An arginine on a loop of the target, a DUF4258 domain-containing protein from Burkholderiales, marks one side of the site considered here. The rest of the site combines nonpolar side chains on strands with lysines, aspartates and histidines. The binder is a nanobody of 125 residues.

Target sequence: MTFKRLTLSQLERHIRRTARDTELIYLTKHAHARMRERCVLKEEVFDCLRLGRLLTPGEEDMKSGALVCRMHWYAPSTDLVVCVALDDARPGLLVITVIA

Starting binder sequence: QVQLQESGGGLVQPGGSLRLSCAASGFTFYLYVMGWFRQAPGKEREFVAASSDVPNSTNYADSVKGRFTISTDNAKNTVYLQMNSLNSGDTAVYYCAAGRPFGANEKDPSEYNYWGQGTQVTVSS

Residues are numbered sequentially along each chain, not by an antibody scheme. At the start, the binder's CDR1 loop meets target H30, D61, K63, S64 and I96. CDR2 lies against target Y26, T28 and K29, while CDR3 reaches that arginine, R90, along with target D87 and L94.

All structures here are computer models, and the effects on binding are predicted from them rather than measured. Each design makes one or more swaps in the baseline, the best binder so far, and replaces it only if predicted binding improves.

## Design 1: Y32F

If Y32F is made, binding is predicted to be far better. In CDR1, binder Y32 lies against target K63 and S64 and hydrogen-bonds to D61 and the S64 backbone. Phenylalanine keeps the packing but gives up the hydrogen bonds, and binder P101 also loses touch with S64. Burying a hydroxyl means stripping it of water, and its bonds here may not repay that cost. F32 is carried forward.

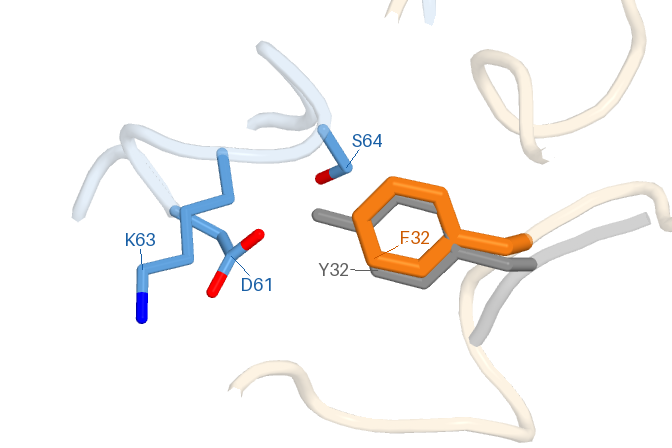
Y32F beside target D61, K63 and S64, with the old side chain gray, the new one orange and target residues blue. Dashes in these pictures mark polar contacts in a single prediction; the description keeps to bonds found in a majority of the models.

## Design 2: P101F

The binder carrying P101F is predicted to outperform the baseline. Proline at this CDR3 position touches target A66. Phenylalanine instead reaches target Y26 and L94, and its backbone hydrogen-bonds to R90. Its binder neighbor F102 leaves Y26 and picks up target A85 and L86. The gain plausibly comes from the adjacent rings covering more nonpolar strand surface. F101 joins F32 in the baseline.

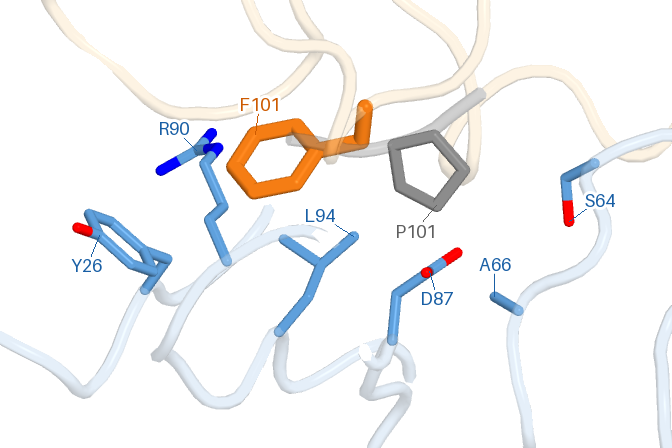
P101F with target Y26, A66, R90 and L94.

## Design 3: Y30Q+F102E

For Y30Q+F102E, predicted binding is sharply down. In the baseline, binder Y30 rests on target H30 and I96, while F102 nestles among target A85, L86, D87, R90, G92 and L94. The variant cannot be placed reliably, so its contacts are unknown. Each swap removes a ring, and glutamate could also repel D87, but their effects cannot be separated.

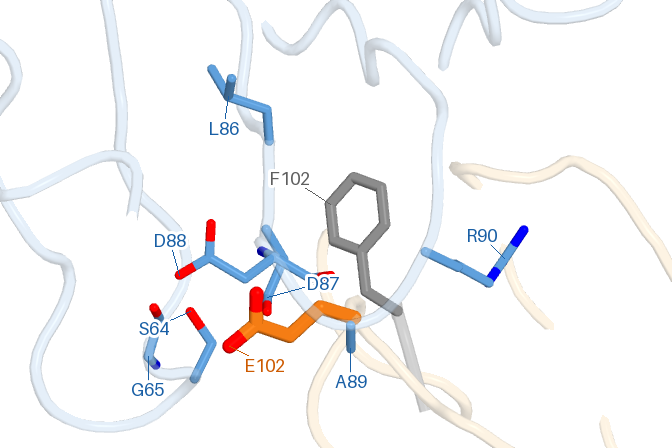
F102E laid onto the earlier pose, near target L86, D87 and R90.

## Design 4: P55L+F102W

After P55L+F102W, the binder is expected to bind much more loosely. The CDR2 proline normally sits against target K29, and leucine relaxes its backbone constraint. Tryptophan keeps position 102 aromatic but may be too bulky for the space between target R90 and L94. No dependable complex emerges, and either swap could be responsible.

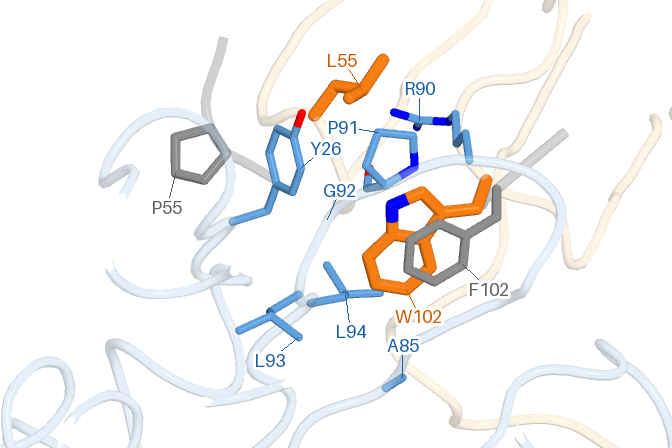
P55L+F102W overlaid on the earlier pose, with target Y26, A85, R90 and L94.

## Design 5: Y30H+L31S

The binder with Y30H+L31S is predicted to bind far less avidly than the baseline. These CDR1 positions supply packing, Y30 on target H30 and I96, and L31 on target D61. Both replacements are smaller and more polar, so lost surface coverage is a reasonable guess, although the modelled arrangement is too uncertain to confirm it.

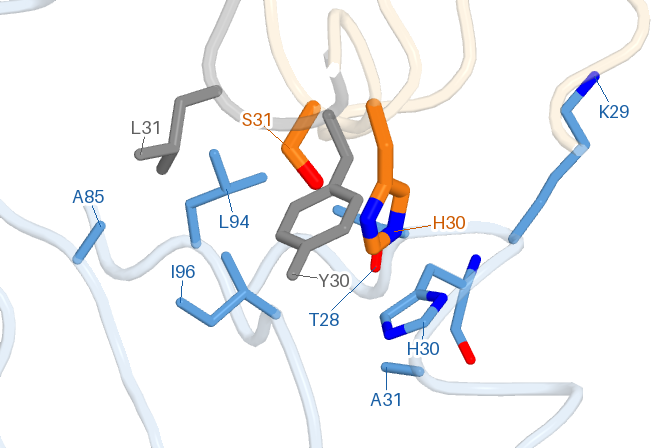
Y30H+L31S placed on the earlier pose, with target T28, H30 and I96.

## Design 6: P55G

P55G is predicted to weaken binding greatly. Glycine removes the ring that touches target K29 and frees the backbone, and the binder no longer has a well-defined placement. This lone swap suggests that proline matters for its contact, for holding CDR2 in shape, or for both. The same loss could have contributed in design 4.

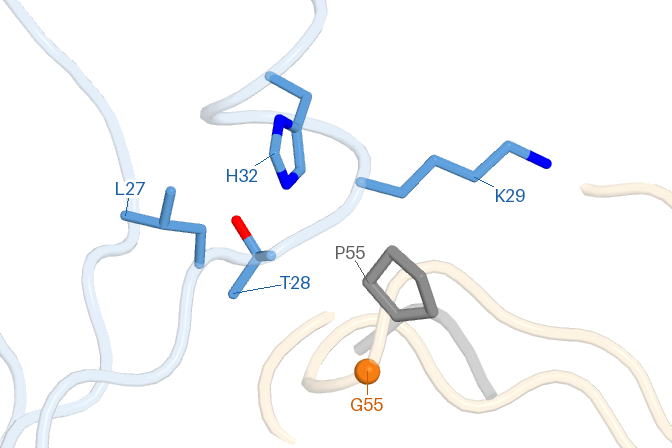
P55G beside target L27, T28, K29 and H32.

## Design 7: R100D+F102V

If R100D+F102V is made, binding is expected to be far poorer. Binder R100 touches target S64 and forms a salt bridge with D87, so aspartate would turn an attraction into a repulsion. Valine at 102 stays hydrophobic but lacks the reach of phenylalanine. With paired swaps and no trustworthy structure, the loss cannot be assigned to either.

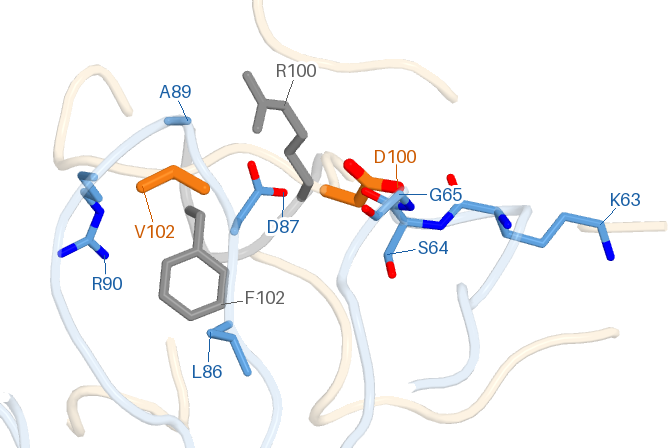
R100D+F102V laid onto the earlier pose, near target S64, D87 and R90.

## Design 8: R100S

Carrying R100S, the binder is expected to roughly match the baseline. Serine only grazes target S64 and D87, and the salt bridge disappears. Small adjustments may compensate, as binder F101 gains contact with target R90 and binder Y114 hydrogen-bonds to the backbone of target K63. The bridge may also be worth little, as is common when water competes for the charges. The baseline keeps R100.

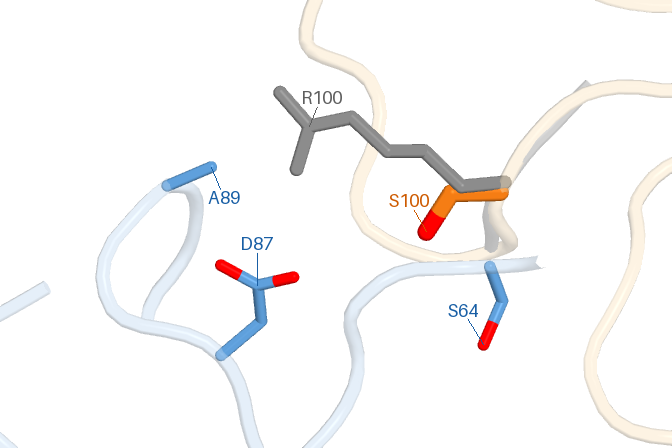
R100S with target S64, D87 and A89.

## Design 9: D53G+F102Y

The prediction for D53G+F102Y is that binding falls steeply. In CDR2, binder D53 lies against target T28 and K29 and hydrogen-bonds to the backbone of K29 and H30. Glycine could loosen that network, while tyrosine at 102 would bring a hydroxyl into a partly nonpolar space. Both explanations remain open because the variant has no clear binding geometry.

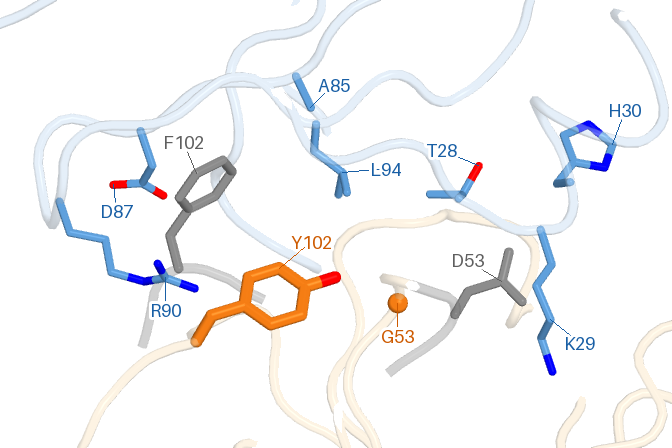
D53G+F102Y overlaid on the earlier pose, with target K29, H30, D87 and L94.

## Design 10: F32H+R100G

After F32H+R100G, the binder is predicted to hold the target far more weakly. Histidine puts a more polar ring where binder F32 meets target K63 and S64. Glycine removes the salt bridge to target D87, but design 8 tolerates that loss. Polarity at 32 or added flexibility in CDR3 is therefore more suspect, though no reliable model distinguishes them.

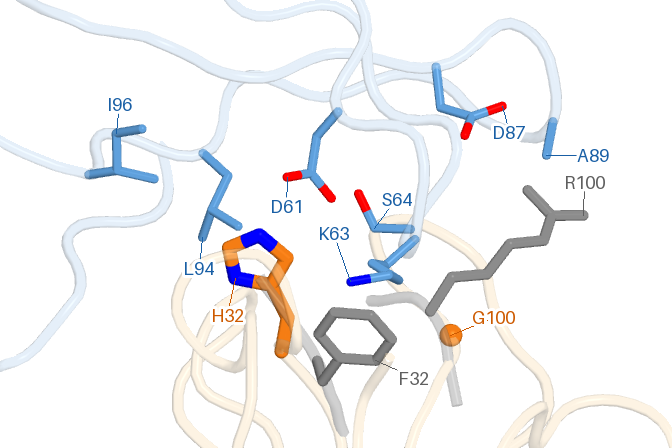
F32H+R100G placed on the earlier pose, near target K63, S64 and D87.

## Design 11: L31W+F101E

The binder with L31W+F101E is expected to bind much less avidly than the baseline. Tryptophan may crowd the spot where binder L31 meets target D61. Glutamate replaces the ring covering target Y26 and L94 with a charge that is costly to bury. The variant's placement is unresolved, so these are inferences from the baseline alone.

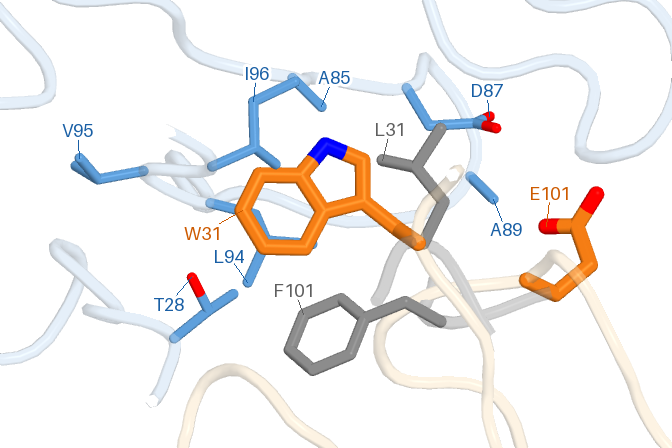
L31W+F101E laid onto the earlier pose, with target A85, D87, L94 and I96.

## Design 12: T28D

T28D leaves predicted binding essentially unchanged. Binder T28, in CDR1, makes only glancing contact with target D61. Aspartate puts a like charge near that residue without an evident penalty, perhaps because water screens the pair at the rim of the interface. The swap is not kept.

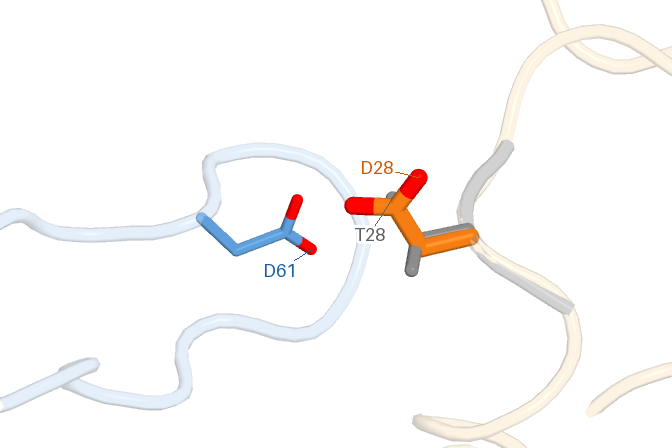
Binder swap T28D beside target D61.

## Design 13: L31M+F101Y

With L31M+F101Y, binding is predicted to be much poorer. Methionine keeps the contact with target D61 and extends to I96. Tyrosine at 101 holds target L94 but loses Y26 and the backbone hydrogen bond to R90. Binder F102 also leaves target A85 and L86 for Y26. The added hydroxyl may unsettle both rings, although this design does not isolate it.

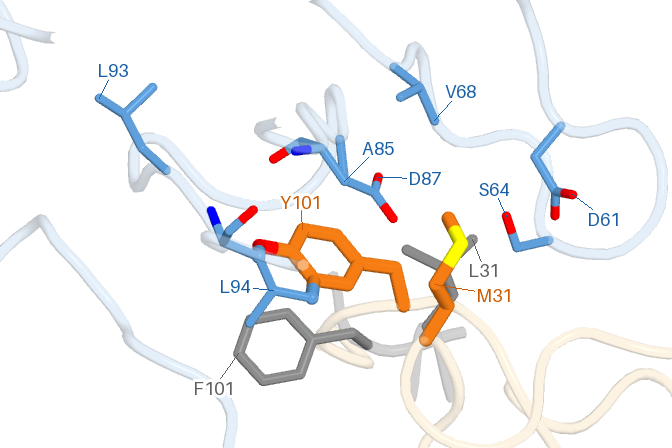
L31M+F101Y with target D61, A85 and L94.

## Design 14: V54T

The binder carrying V54T is predicted to fall far short of the baseline. Valine rests on target Y26, whereas threonine contacts target T28. Nearby, binder P55 and framework residue T72 both lose their hold on target K29. Because the swap barely alters size, the likely cause is a hydroxyl in place of a methyl group, which appears to disturb how CDR2 sits.

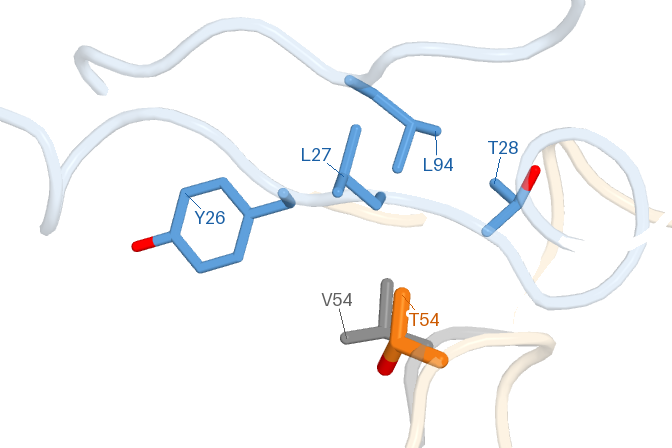
V54T among target Y26, L27, T28 and L94.

## Design 15: F102K

For F102K, computed binding is far down. Phenylalanine's broad contact with target A85, L86, D87, R90, G92 and L94 shrinks to a light brush of lysine against A89 and R90. Binder F101 also loses target Y26. A flexible, charged chain apparently cannot fill the ring's place. This lone swap supports a role for F102 that the earlier paired swaps could only suggest.

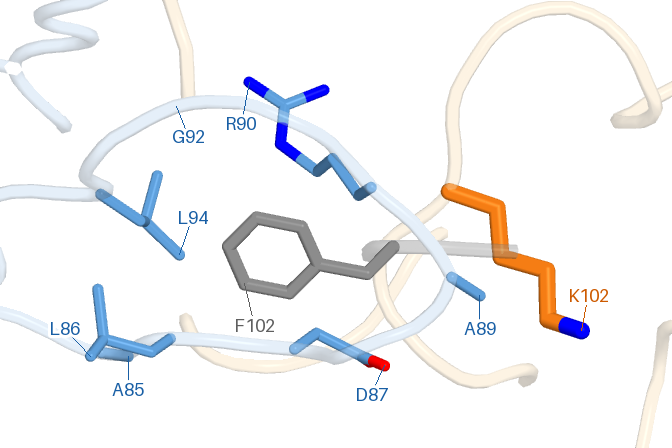
F102K with target A85, L86, D87, A89, R90 and L94.

## Design 16: L31M+G99R

After L31M+G99R, the binder is predicted to bind more tightly. Methionine again spans target D61 and I96. In CDR3, G99 has no lasting contact, and arginine brings a like charge close to target R90, which does not explain a gain. Elsewhere, binder Y30 gains a hydrogen bond to target H30, and binder F102 trades target A85 for Y26 and L93, while binder G26 loses its backbone bond to target K63.

Neither swap can take sole credit, and both enter the baseline. Since M31 is accommodated here, F101Y becomes the likelier cause of the loss in design 13.

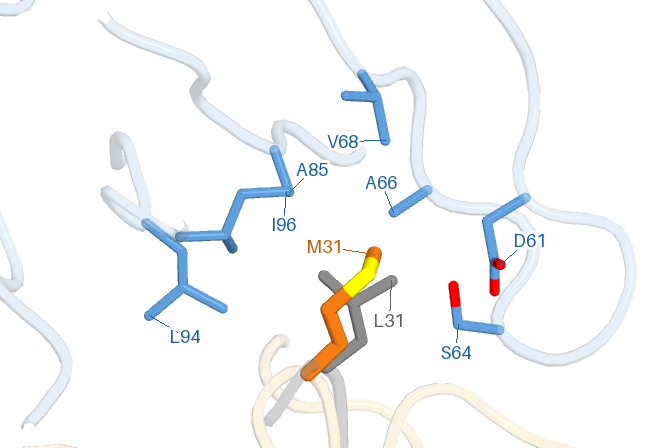
L31M with target D61, A66, V68 and I96.

## Design 17: Y30D

The binder with Y30D is expected to bind far less avidly than the new baseline. Tyrosine covers target H30 and I96 and hydrogen-bonds to that histidine. Short, charged aspartate probably cannot supply the same packing, and the variant finds no convincing orientation. This agrees with the predicted losses when glutamine or histidine occupies the position in paired swaps.

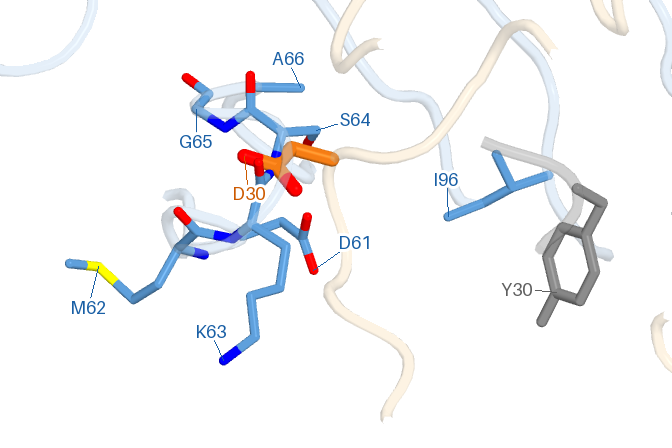
Y30D overlaid on the earlier pose, near target D61, K63 and I96.

## Design 18: R100T

R100T is expected to leave binding about where it is. Threonine gives up the packing and salt bridge with target D87 and scarcely reaches S64. Binder F101 gains contact with target R90, while binder F102 shifts toward target A66 and A85. As with serine, the loop seems able to accommodate a small polar residue. R100 stays.

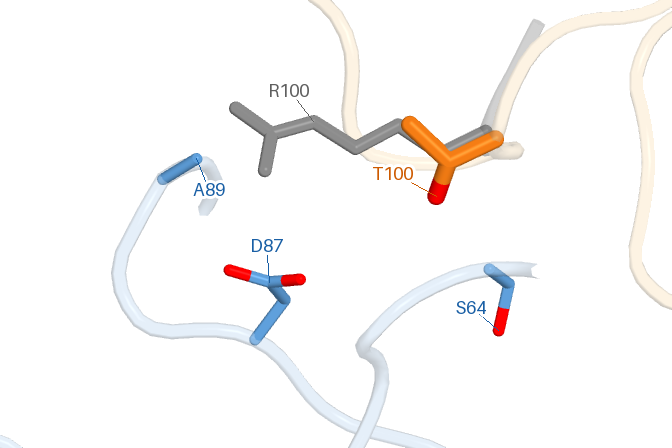
R100T beside target S64, D87 and A89.

## Design 19: T28I

If T28I is made, binding is predicted to be comparable. Isoleucine, like threonine, only skims target D61. Binder G26 regains its backbone bond to target K63, and binder R99 is no longer close to target R90, but no clear benefit follows. Together with T28D, this suggests a peripheral position, and the baseline is unchanged.

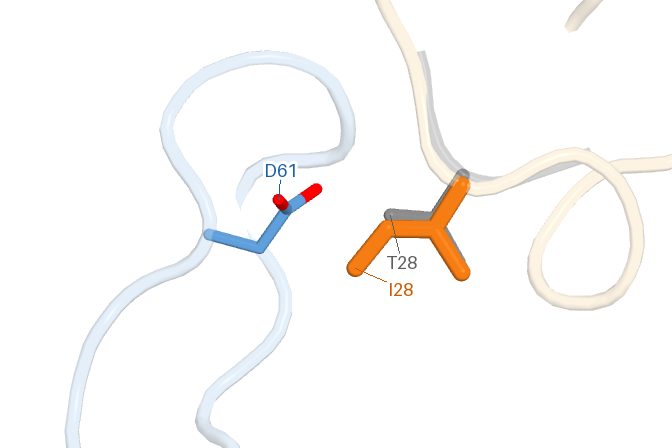
Binder swap T28I near target D61.

## What the target wants

The best binder overall is design 16, which carries L31M+Y32F+G99R+P101F. It is predicted to bind far better than the starting nanobody, and its interface is modelled with confidence.

Final binder sequence: QVQLQESGGGLVQPGGSLRLSCAASGFTFYMFVMGWFRQAPGKEREFVAASSDVPNSTNYADSVKGRFTISTDNAKNTVYLQMNSLNSGDTAVYYCAARRFFGANEKDPSEYNYWGQGTQVTVSS

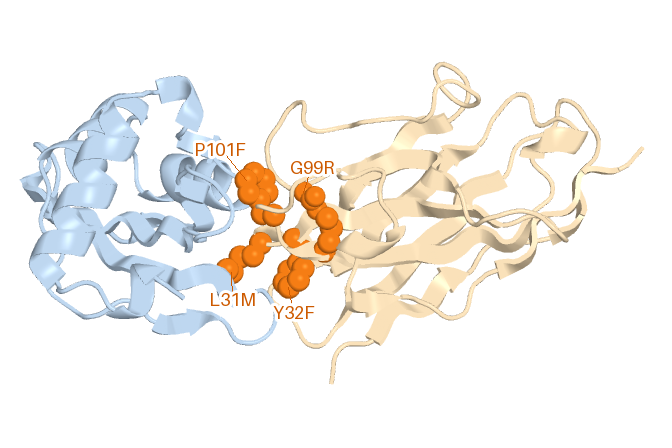
The final complex, with the target pale blue, the binder pale orange and side chains that differ from the start as orange spheres.

The predictions favor phenylalanine at binder positions 101 and 102, covering target Y26 and L94 while the CDR3 backbone hydrogen-bonds to R90. In CDR1, they favor tyrosine at 30 against target H30 and I96, and phenylalanine at 32 against target K63 and S64. Binder M31, which reaches target I96, is favored together with R99. In CDR2, they support keeping nonpolar V54 and rigid P55 against target Y26, T28 and K29. They probably favor binder D53 and its bonds to the target backbone too, although it is changed only in a paired swap.

Binder position 28 accepts aspartate or isoleucine, and position 100 accepts serine or threonine, with little predicted effect. The predictions argue against replacing the interface rings with charged side chains or making CDR2 more flexible. They also counsel caution with hydroxyls at packed positions: phenylalanine is preferred to tyrosine at 32 and valine to threonine at 54, and the paired swaps hint at the same preference at 101 and 102.